# Reading a Nanobody Interface on a DUF5655 Domain-Containing Protein

The target is a DUF5655 domain-containing protein from an unclassified archaeon.

Target sequence: MWKCPKCRREFLKTKQTHSCNVYPLENHFKNKEYAEKIFKKLVQKIKAFGKVKIDSVQCCIHLVDKSTFAAVWPQKTGLKMDFRLNYDMNNPRIMKKIKMSKNAYLYYLEISTENDIDKELLKWIKESRQRNA

Starting nanobody: QVQLQESGGGSVQAGGSLRLSCVASGSISIIMMDDWYRQAPGKQRELVAGIIYGYLKFYGDFVKGRFTISRDNAKNTVYLQMDSLKPEDTAVYYCAAMALSPGRPLRDYWGHGTQVTVSS

Predicted structure:
Amino acid sequence: MWKCPKCRREFLKTKQTHSCNVYPLENHFKNKEYAEKIFKKLVQKIKAFGKVKIDSVQCCIHLVDKSTFAAVWPQKTGLKMDFRLNYDMNNPRIMKKIKMSKNAYLYYLEISTENDIDKELLKWIKESRQRNA
Amino acid sequence: QVQLQESGGGSVQAGGSLRLSCVASGSISIIMMDDWYRQAPGKQRELVAGIIYGYLKFYGDFVKGRFTISRDNAKNTVYLQMDSLKPEDTAVYYCAAMALSPGRPLRDYWGHGTQVTVSS
Repeated sequence: MWKCPKCRREFLKTKQTHSCNVYPLENHFKNKEYAEKIFKKLVQKIKAFGKVKIDSVQCCIHLVDKSTFAAVWPQKTGLKMDFRLNYDMNNPRIMKKIKMSKNAYLYYLEISTENDIDKELLKWIKESRQRNA
Repeated sequence: QVQLQESGGGSVQAGGSLRLSCVASGSISIIMMDDWYRQAPGKQRELVAGIIYGYLKFYGDFVKGRFTISRDNAKNTVYLQMDSLKPEDTAVYYCAAMALSPGRPLRDYWGHGTQVTVSS
């Protein structure tokens, strides 16, 4: 894990290429008002179990505690999201699974409605957040 | 050092309105988030409203359109407009901010709270 000395963002690779600039949060939701609605609910639910920083960068929106525990890409139909767990699992909601290392897995899914922000998803996000504490 | 101070609390009859203010003082570079929380006796603290980068507003489910969060950047003040108040809104209301100060990492700051009492 490497922390940029200038912006204090954290990355897996030492001296990871990135922009230290903040990208306007509203630009991620231009013409994606439905995704904005879903994102508001997501943040509300996440804040119920802890503090979260919202770091808006060019590619996406990072959810951060000590380090990034999730990333969000607004779509016209909802949100694409990733999170990280220290165990392998199979679940029909998972669109893509990447083994990052022996004890690190990256999972992608979509959030199409507010009802998709359920106990199961919040459990995974909470676990992802806790592994960075 | 950054300090948060709530004001605007008090007693009001059901159906009434109050406007809470939270003034931030000290050296502040960026405020990333502003939140209002509340805590009634014997209950857990709960999120009332928040605003991200002064742009994206969100509310606890119990608010049901009755409260509005806003921010005045020039005064470093966040507001909670509370309308259609109910006795169950009786609580101590706290403001919180996640902010970056010069030479310091991003930190959480909390106010001391202001009492809101709604009588039937």

Every structure here is a computer model, and every verdict on binding derives from how the predicted interface was rated, not from an experiment.

## Across the three loops: Met33, Lys57 and Leu106

The first variant carried M33A + K57I + L106I, one mutation in each binding loop (CDR1, CDR2 and CDR3), and was compared with the starting design, the first reference. It was computed to be neither favorable nor unfavorable, so the reference stayed. The binder's Met33 had packed against the target's Lys47 and Ile54, and Ala33 was too short to keep a steady contact. Ile57 gained a hydrogen bond from its backbone to Lys40, while Ile106 lost Leu106's packing on Lys53. Gains and losses may have roughly cancelled.

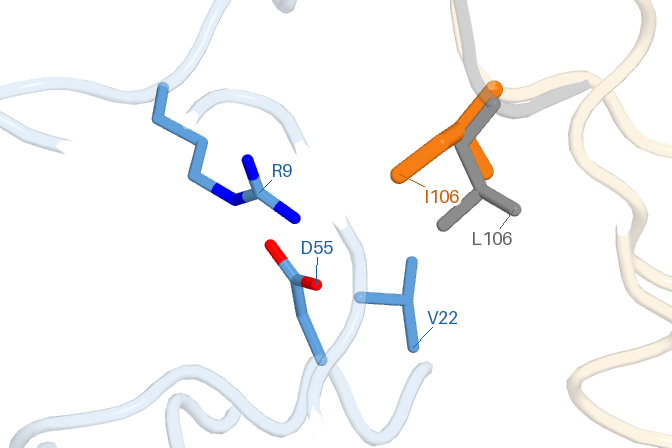
L106I in CDR3 near the target's Arg9, Val22 and Asp55, with the old side chain in gray, the new one in orange and the target in blue. Here and below, any dashes link polar atoms that lie close in one sampled model; some don't hold up in repeat predictions, and the text doesn't count them.

## The CDR2 loop: Tyr53, Tyr55 and Leu56

The next variant combined Y53H + Y55E + L56F. It came out far behind in the prediction, and the reference was kept. In the reference, Tyr53 packed on Val22 and used its side chain to hydrogen-bond to the backbone of Ile54. Tyr55 lay on Leu25 and Glu26 and hydrogen-bonded to Glu36, while Leu56 packed among Leu25, Glu36, Phe39 and Lys40. The variant's model was too uncertain to show what replaced these contacts. One likely problem is Glu55, which would bring a negative charge toward two target glutamates.

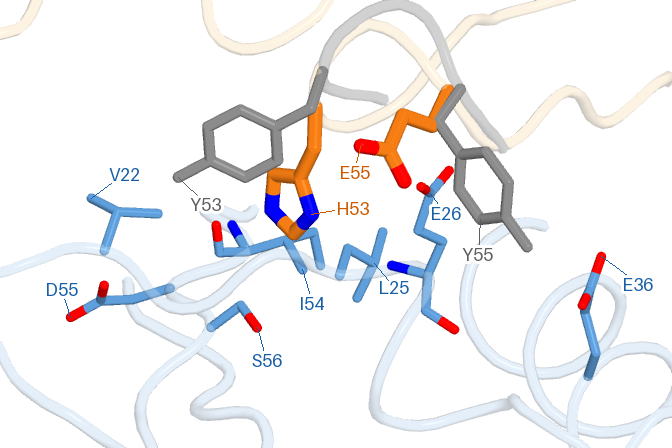
Y53H and Y55E laid onto the earlier design's pose, near Val22, Leu25, Glu26, Glu36, Ile54, Asp55 and Ser56 of the target.

Y53F + Y55H + D108N changed both tyrosines again, along with an aspartate at the end of CDR3. This variant strongly underperformed in silico, and the reference did not change. Asp108 had formed a salt bridge with the target's Lys51. Asparagine is similar in size but has no charge, so it could not keep that salt bridge. With three mutations made together and no reliable pose, the loss cannot be assigned to any one of them.

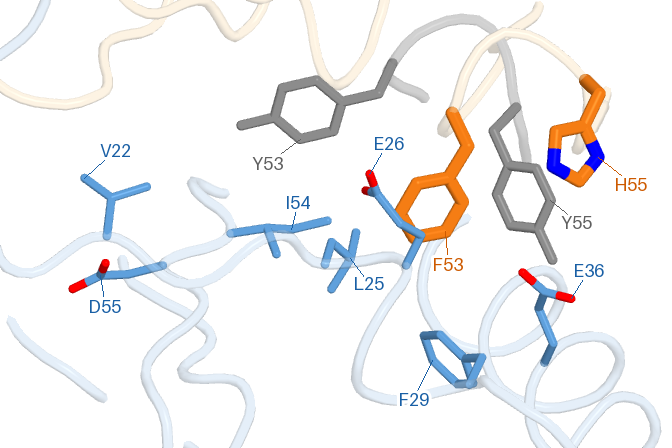
Y53F and Y55H near the target's Val22, Leu25, Glu26, Phe29, Glu36, Ile54 and Asp55.

Y55G + L56W + Y59V stayed within CDR2. The trio was predicted to destabilize the complex by a large margin and was dropped. Gly55 has no side chain to replace Tyr55's packing or its hydrogen bond to Glu36. Trp56 is much bulkier than the leucine it replaced, and Tyr59 had only brushed Gln44. The missing Tyr55 side chain is a plausible contributor, but the three effects were not separated.

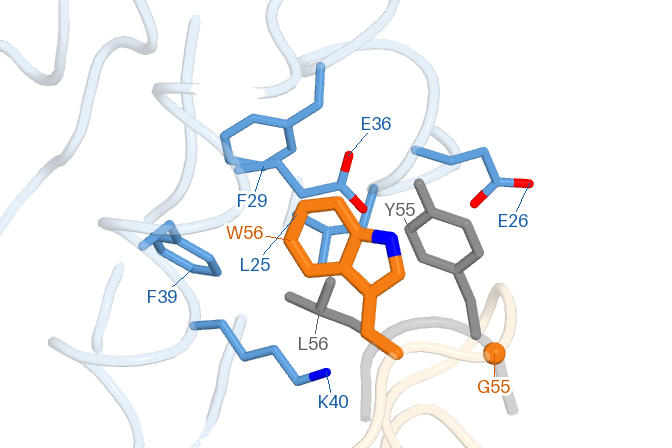
L56W and Y55G near the target's Leu25, Glu26, Phe29, Glu36, Phe39 and Lys40.

Y53F was then tested alone. It was computed to be highly unfavorable, and the reference held. Phenylalanine keeps tyrosine's aromatic ring and loses only its hydroxyl group. The side-chain hydrogen bond to the backbone of Ile54 therefore could not form, which suggests that this polar contact matters as well as the packing on Val22. Because nothing else changed, this is the clearest evidence so far about position 53.

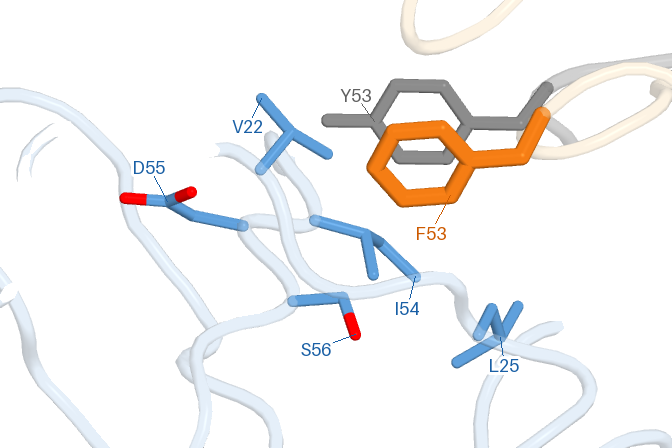
Y53F, the single mutation, near the target's Val22, Leu25, Ile54, Asp55 and Ser56.

## Tyr53, Asp35 and the far end of CDR3

Y53H + D108I paired the CDR2 tyrosine with the CDR3 aspartate. The variant came out behind in the prediction, and the reference stayed in place. Histidine is polar but smaller than tyrosine, and the model did not settle whether it could stand in at Ile54. Isoleucine cannot form a salt bridge with Lys51, so the loss of charge at position 108 may have contributed.

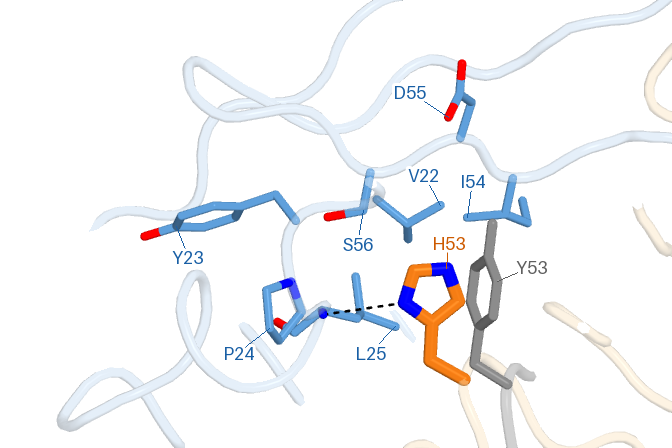
Y53H near the target's Val22, Tyr23, Pro24, Leu25, Ile54, Asp55 and Ser56.

In Y53N + L106A, both side chains became smaller. The pair fell far behind the reference in silico and was not carried forward. Asparagine is polar but lacks tyrosine's aromatic ring, while alanine offers much less surface than the leucine that had packed on Lys53. Reduced packing at both sites is a reasonable inference, though no dependable pose was available to confirm it.

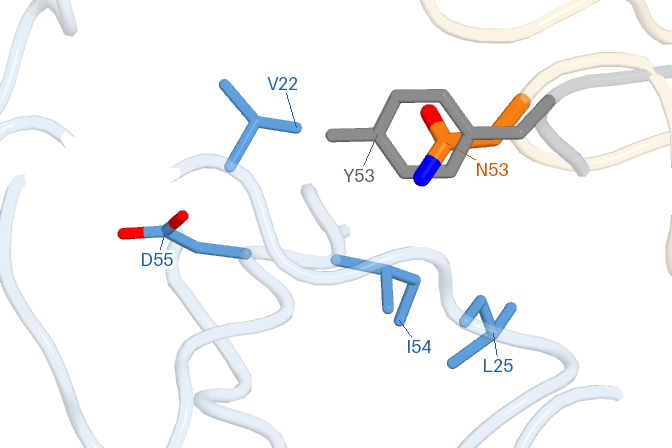
Y53N near the target's Val22, Leu25, Ile54 and Asp55.

D35E + L106S joined a CDR1 mutation to one in CDR3. It was predicted to destabilize the complex severely, leaving the reference as it was. Asp35 had formed a salt bridge with Lys47. Glutamate keeps the negative charge but is longer, so charge alone may not be enough here. Ser106 also replaced a greasy side chain with a small polar one, and the two effects cannot be told apart.

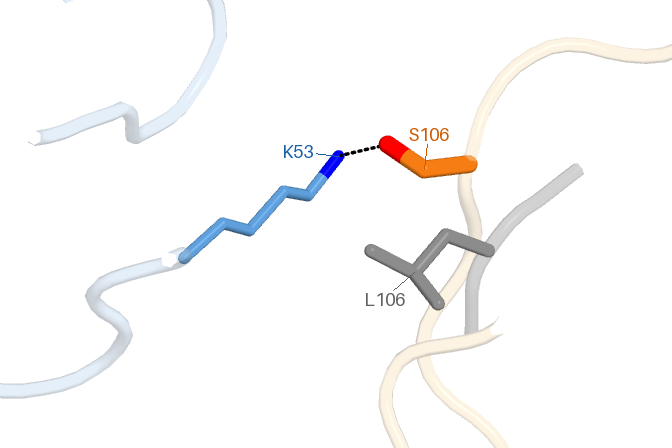
L106S in CDR3 beside the target's Lys53.

Y53L + L56D + Y59M returned to CDR2. This variant, too, was far behind in the prediction and was set aside. Leu53 is greasy but cannot make tyrosine's side-chain hydrogen bond. Asp56 put a negative charge where leucine had packed, close to the target's Glu36, and like charges repel. Either change could have hurt, and Met59 adds a third unknown.

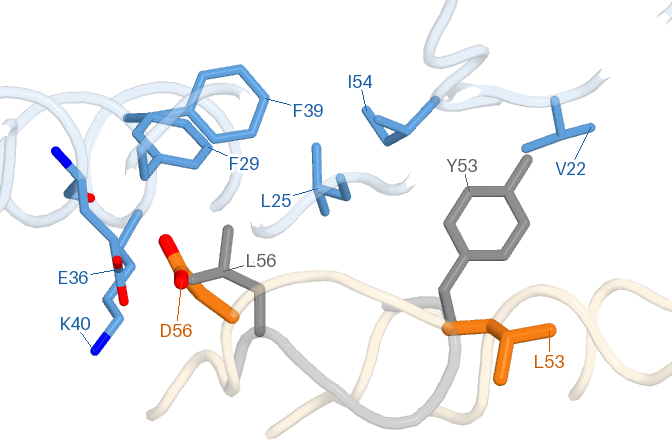
L56D and Y53L laid onto the earlier design's pose, near Val22, Leu25, Phe29, Glu36, Phe39, Lys40 and Ile54 of the target.

## The body of CDR3: positions 98 to 105

M98D + G103S + P105R altered three positions in CDR3. The variant outperformed the starting design in silico and became the new reference. Asp98 still packed on Lys53, as Met98 had, but now brought a negative charge into a lysine-rich area, which probably suits it better. Ser103 only grazed Arg8, and Arg105 sat near that same residue with a like charge, so neither offers an obvious benefit. The unchanged Arg104 gained a hydrogen bond to the backbone of Cys20. The three mutations were not tested separately.

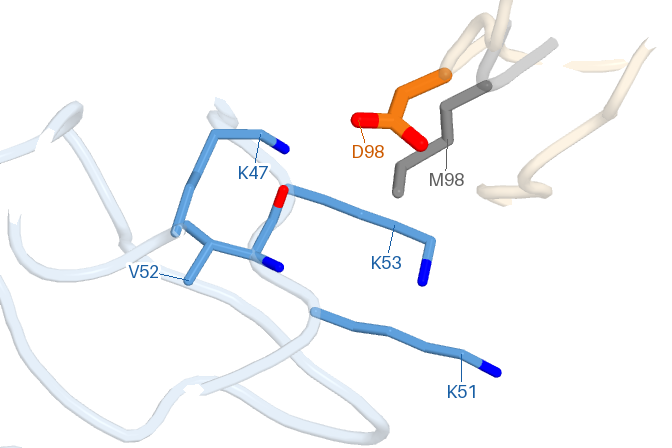
M98D in CDR3 near the target's Lys47, Lys51, Val52 and Lys53.

## CDR2 and CDR3 together

Y55D + F58L was built on that new reference. The pair was computed to be strongly unfavorable, and the reference remained. Tyr55 had packed on Glu26 and Glu36 and hydrogen-bonded to Glu36, so Asp55 would face two residues of its own charge. Phe58 had packed on Val43, Gln44 and Lys47, and leucine is smaller and not aromatic. The charge clash is the simpler explanation, but Leu58 was never tested alone.

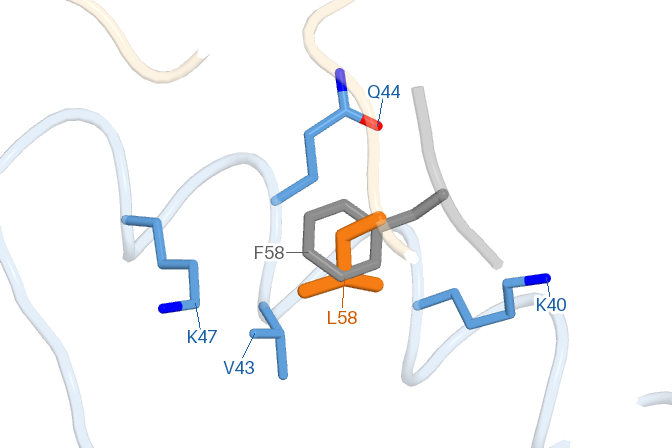
F58L near the target's Lys40, Val43, Gln44 and Lys47.

K57I + R104G changed one residue in each loop. This variant came out ahead in the prediction and became the reference. Ile57 formed a backbone hydrogen bond to Lys40, as it had in the first variant, and removed a positive charge from beside that lysine. Gly104 gave up Arg104's hydrogen bond to Cys20, so that contact was evidently not essential. Since K57I had brought no net gain in its earlier combination, the contacts do not fully explain the improvement.

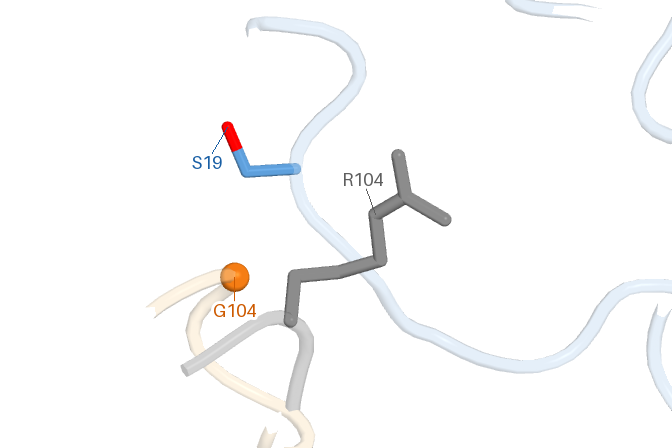
R104G near the target's Ser19, with the old binder laid onto the new pose.

G104D + L106H both fell in CDR3. The variant underperformed in silico and was not kept. Asp104 made no steady contact, just like the glycine before it. His106 still packed on Lys53 and Asp55 and even gained a hydrogen bond to Asp55. Elsewhere, however, Asp35 lost its salt bridge with Lys51. That may account for part of the drop, though the contacts give no complete answer.

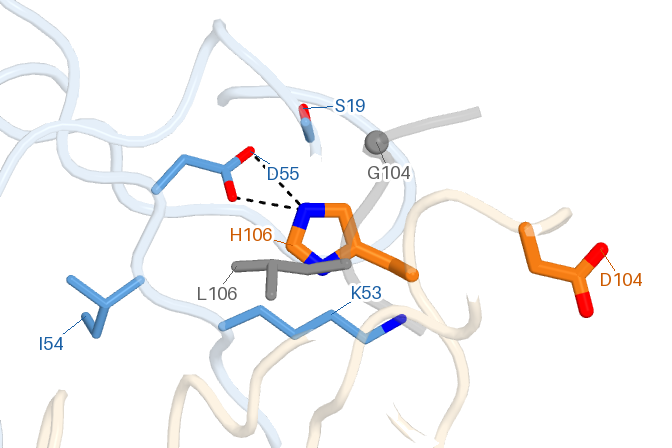
L106H and G104D near the target's Ser19, Lys53, Ile54 and Asp55.

Y53M + I57L + G104Y spanned both loops. It was predicted to destabilize the complex, and the reference survived. Here the model was clear enough to read: Met53 kept its packing on Val22, Leu25 and Ser56 but lost Tyr53's side-chain hydrogen bonds to the backbones of Ile54 and Ser56. Leu57 lost the backbone hydrogen bond to Lys40, while Tyr104 found new packing on Cys7. The lost polar contacts at position 53 fit the result of Y53F, although three mutations were involved.

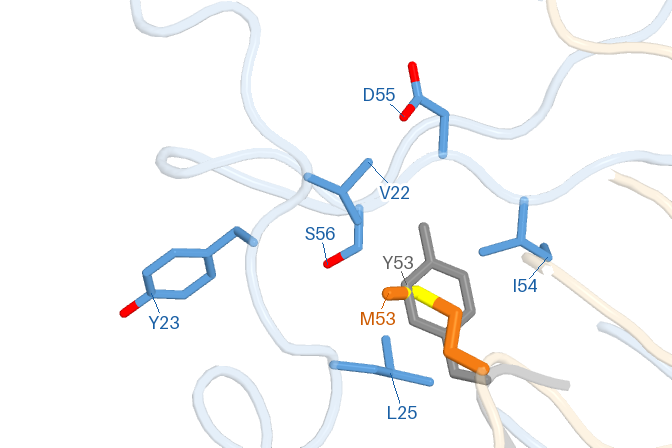
Y53M near the target's Val22, Tyr23, Leu25, Ile54, Asp55 and Ser56.

F58V was a single mutation in CDR2. It was predicted to stabilize the complex by a wide margin and became the reference. Val58 kept contact with Lys40 and Gln44 and exchanged Val43 for Lys47. Nearby, the framework residue Tyr37 gained packing on Gly50 and hydrogen bonds to the backbones of Lys47 and Lys51. The smaller side chain may have let the binder settle more closely, but that is an inference.

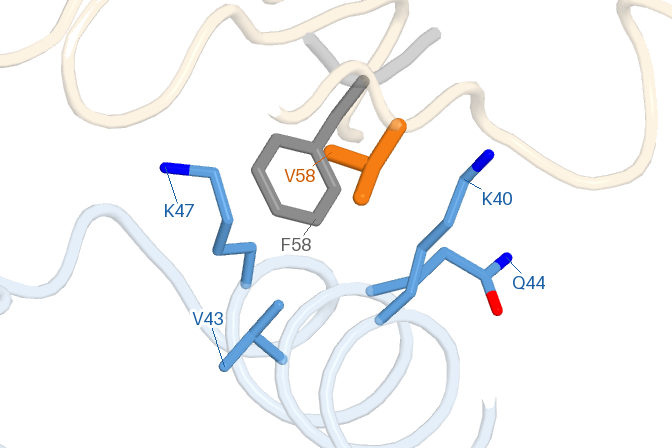
F58V near the target's Lys40, Val43, Gln44 and Lys47.

Y55R + S103T + G104A was compared with that design. The variant came out behind in the prediction, and the reference was retained. Arg55 formed a salt bridge with Glu36 and packed on Glu26, but it lost Tyr55's contact with Leu25. Leu56 also stopped packing on Lys40. Thr103 made no steady contact, while Ala104 packed on Ser19. Opposite charge alone evidently did not make up for whatever was lost, and the cause was not isolated.

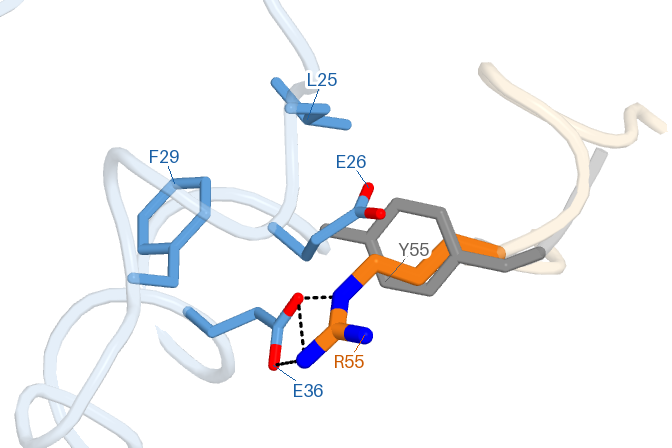
Y55R near the target's Leu25, Glu26, Phe29 and Glu36.

## The final complex

The best design overall is the F58V variant, which also carries K57I, M98D, G103S, R104G and P105R. It is predicted to bind far better than the starting nanobody, and its modelled interface is confident.

Final nanobody: QVQLQESGGGSVQAGGSLRLSCVASGSISIIMMDDWYRQAPGKQRELVAGIIYGYLIVYGDFVKGRFTISRDNAKNTVYLQMDSLKPEDTAVYYCAADALSPSGRLRDYWGHGTQVTVSS

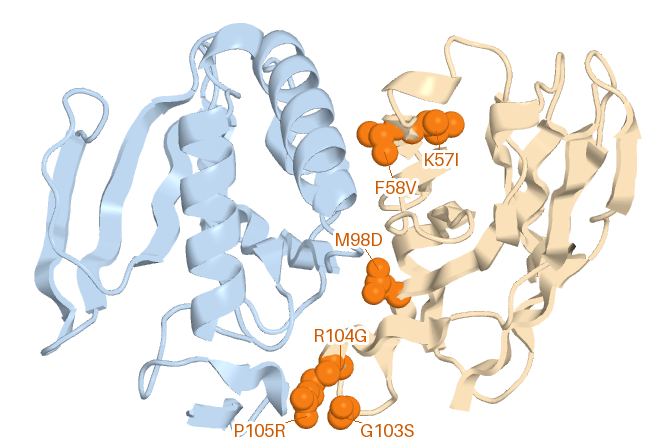
The whole final complex, with the target in pale blue, the binder in pale orange and the side chains that differ from the start as orange spheres.

## What this target wants from a binder

The predictions favor tyrosine at position 53, where an aromatic ring packs near Val22, Leu25 and Ile54 and the side chain also hydrogen-bonds to the target's backbone. Phenylalanine failed there on its own, and histidine, asparagine, leucine and methionine all fell behind in combinations.

Tyrosine is also favored at position 55, beside Leu25, Glu26 and Glu36. Aspartate and glutamate look risky there because of the target's own negative charges. Glycine, histidine and arginine fared no better, though every substitution came with others. At position 56, leucine suits the mixed pocket of Leu25, Glu36, Phe39 and Lys40. Phenylalanine, tryptophan and aspartate appeared only in losing combinations.

At position 58, a compact valine is strongly favored over phenylalanine. Leucine remains unresolved, because it was tested only alongside Y55D. Isoleucine at position 57 is a reasonable choice near Lys40, with more modest support.

The target's lysines at 45, 47, 51 and 53 call for negative charge. In the final model, Asp35, Asp61, Asp98 and Asp108 all form salt bridges with them. Replacing Asp35 or Asp108 coincided with worse predictions, always with another mutation present. Leu106 adds greasy packing on Lys53. Isoleucine was tolerated there in one combination, while alanine, serine and histidine appeared in losing ones.

The tip of CDR3 offers weaker guidance. Ser103, Gly104 and Arg105 belong to the best design, but their separate contributions are unknown. The safest course is to keep the CDR2 tyrosines and the aspartates facing the lysines, and to avoid adding negative charge near Glu26 and Glu36.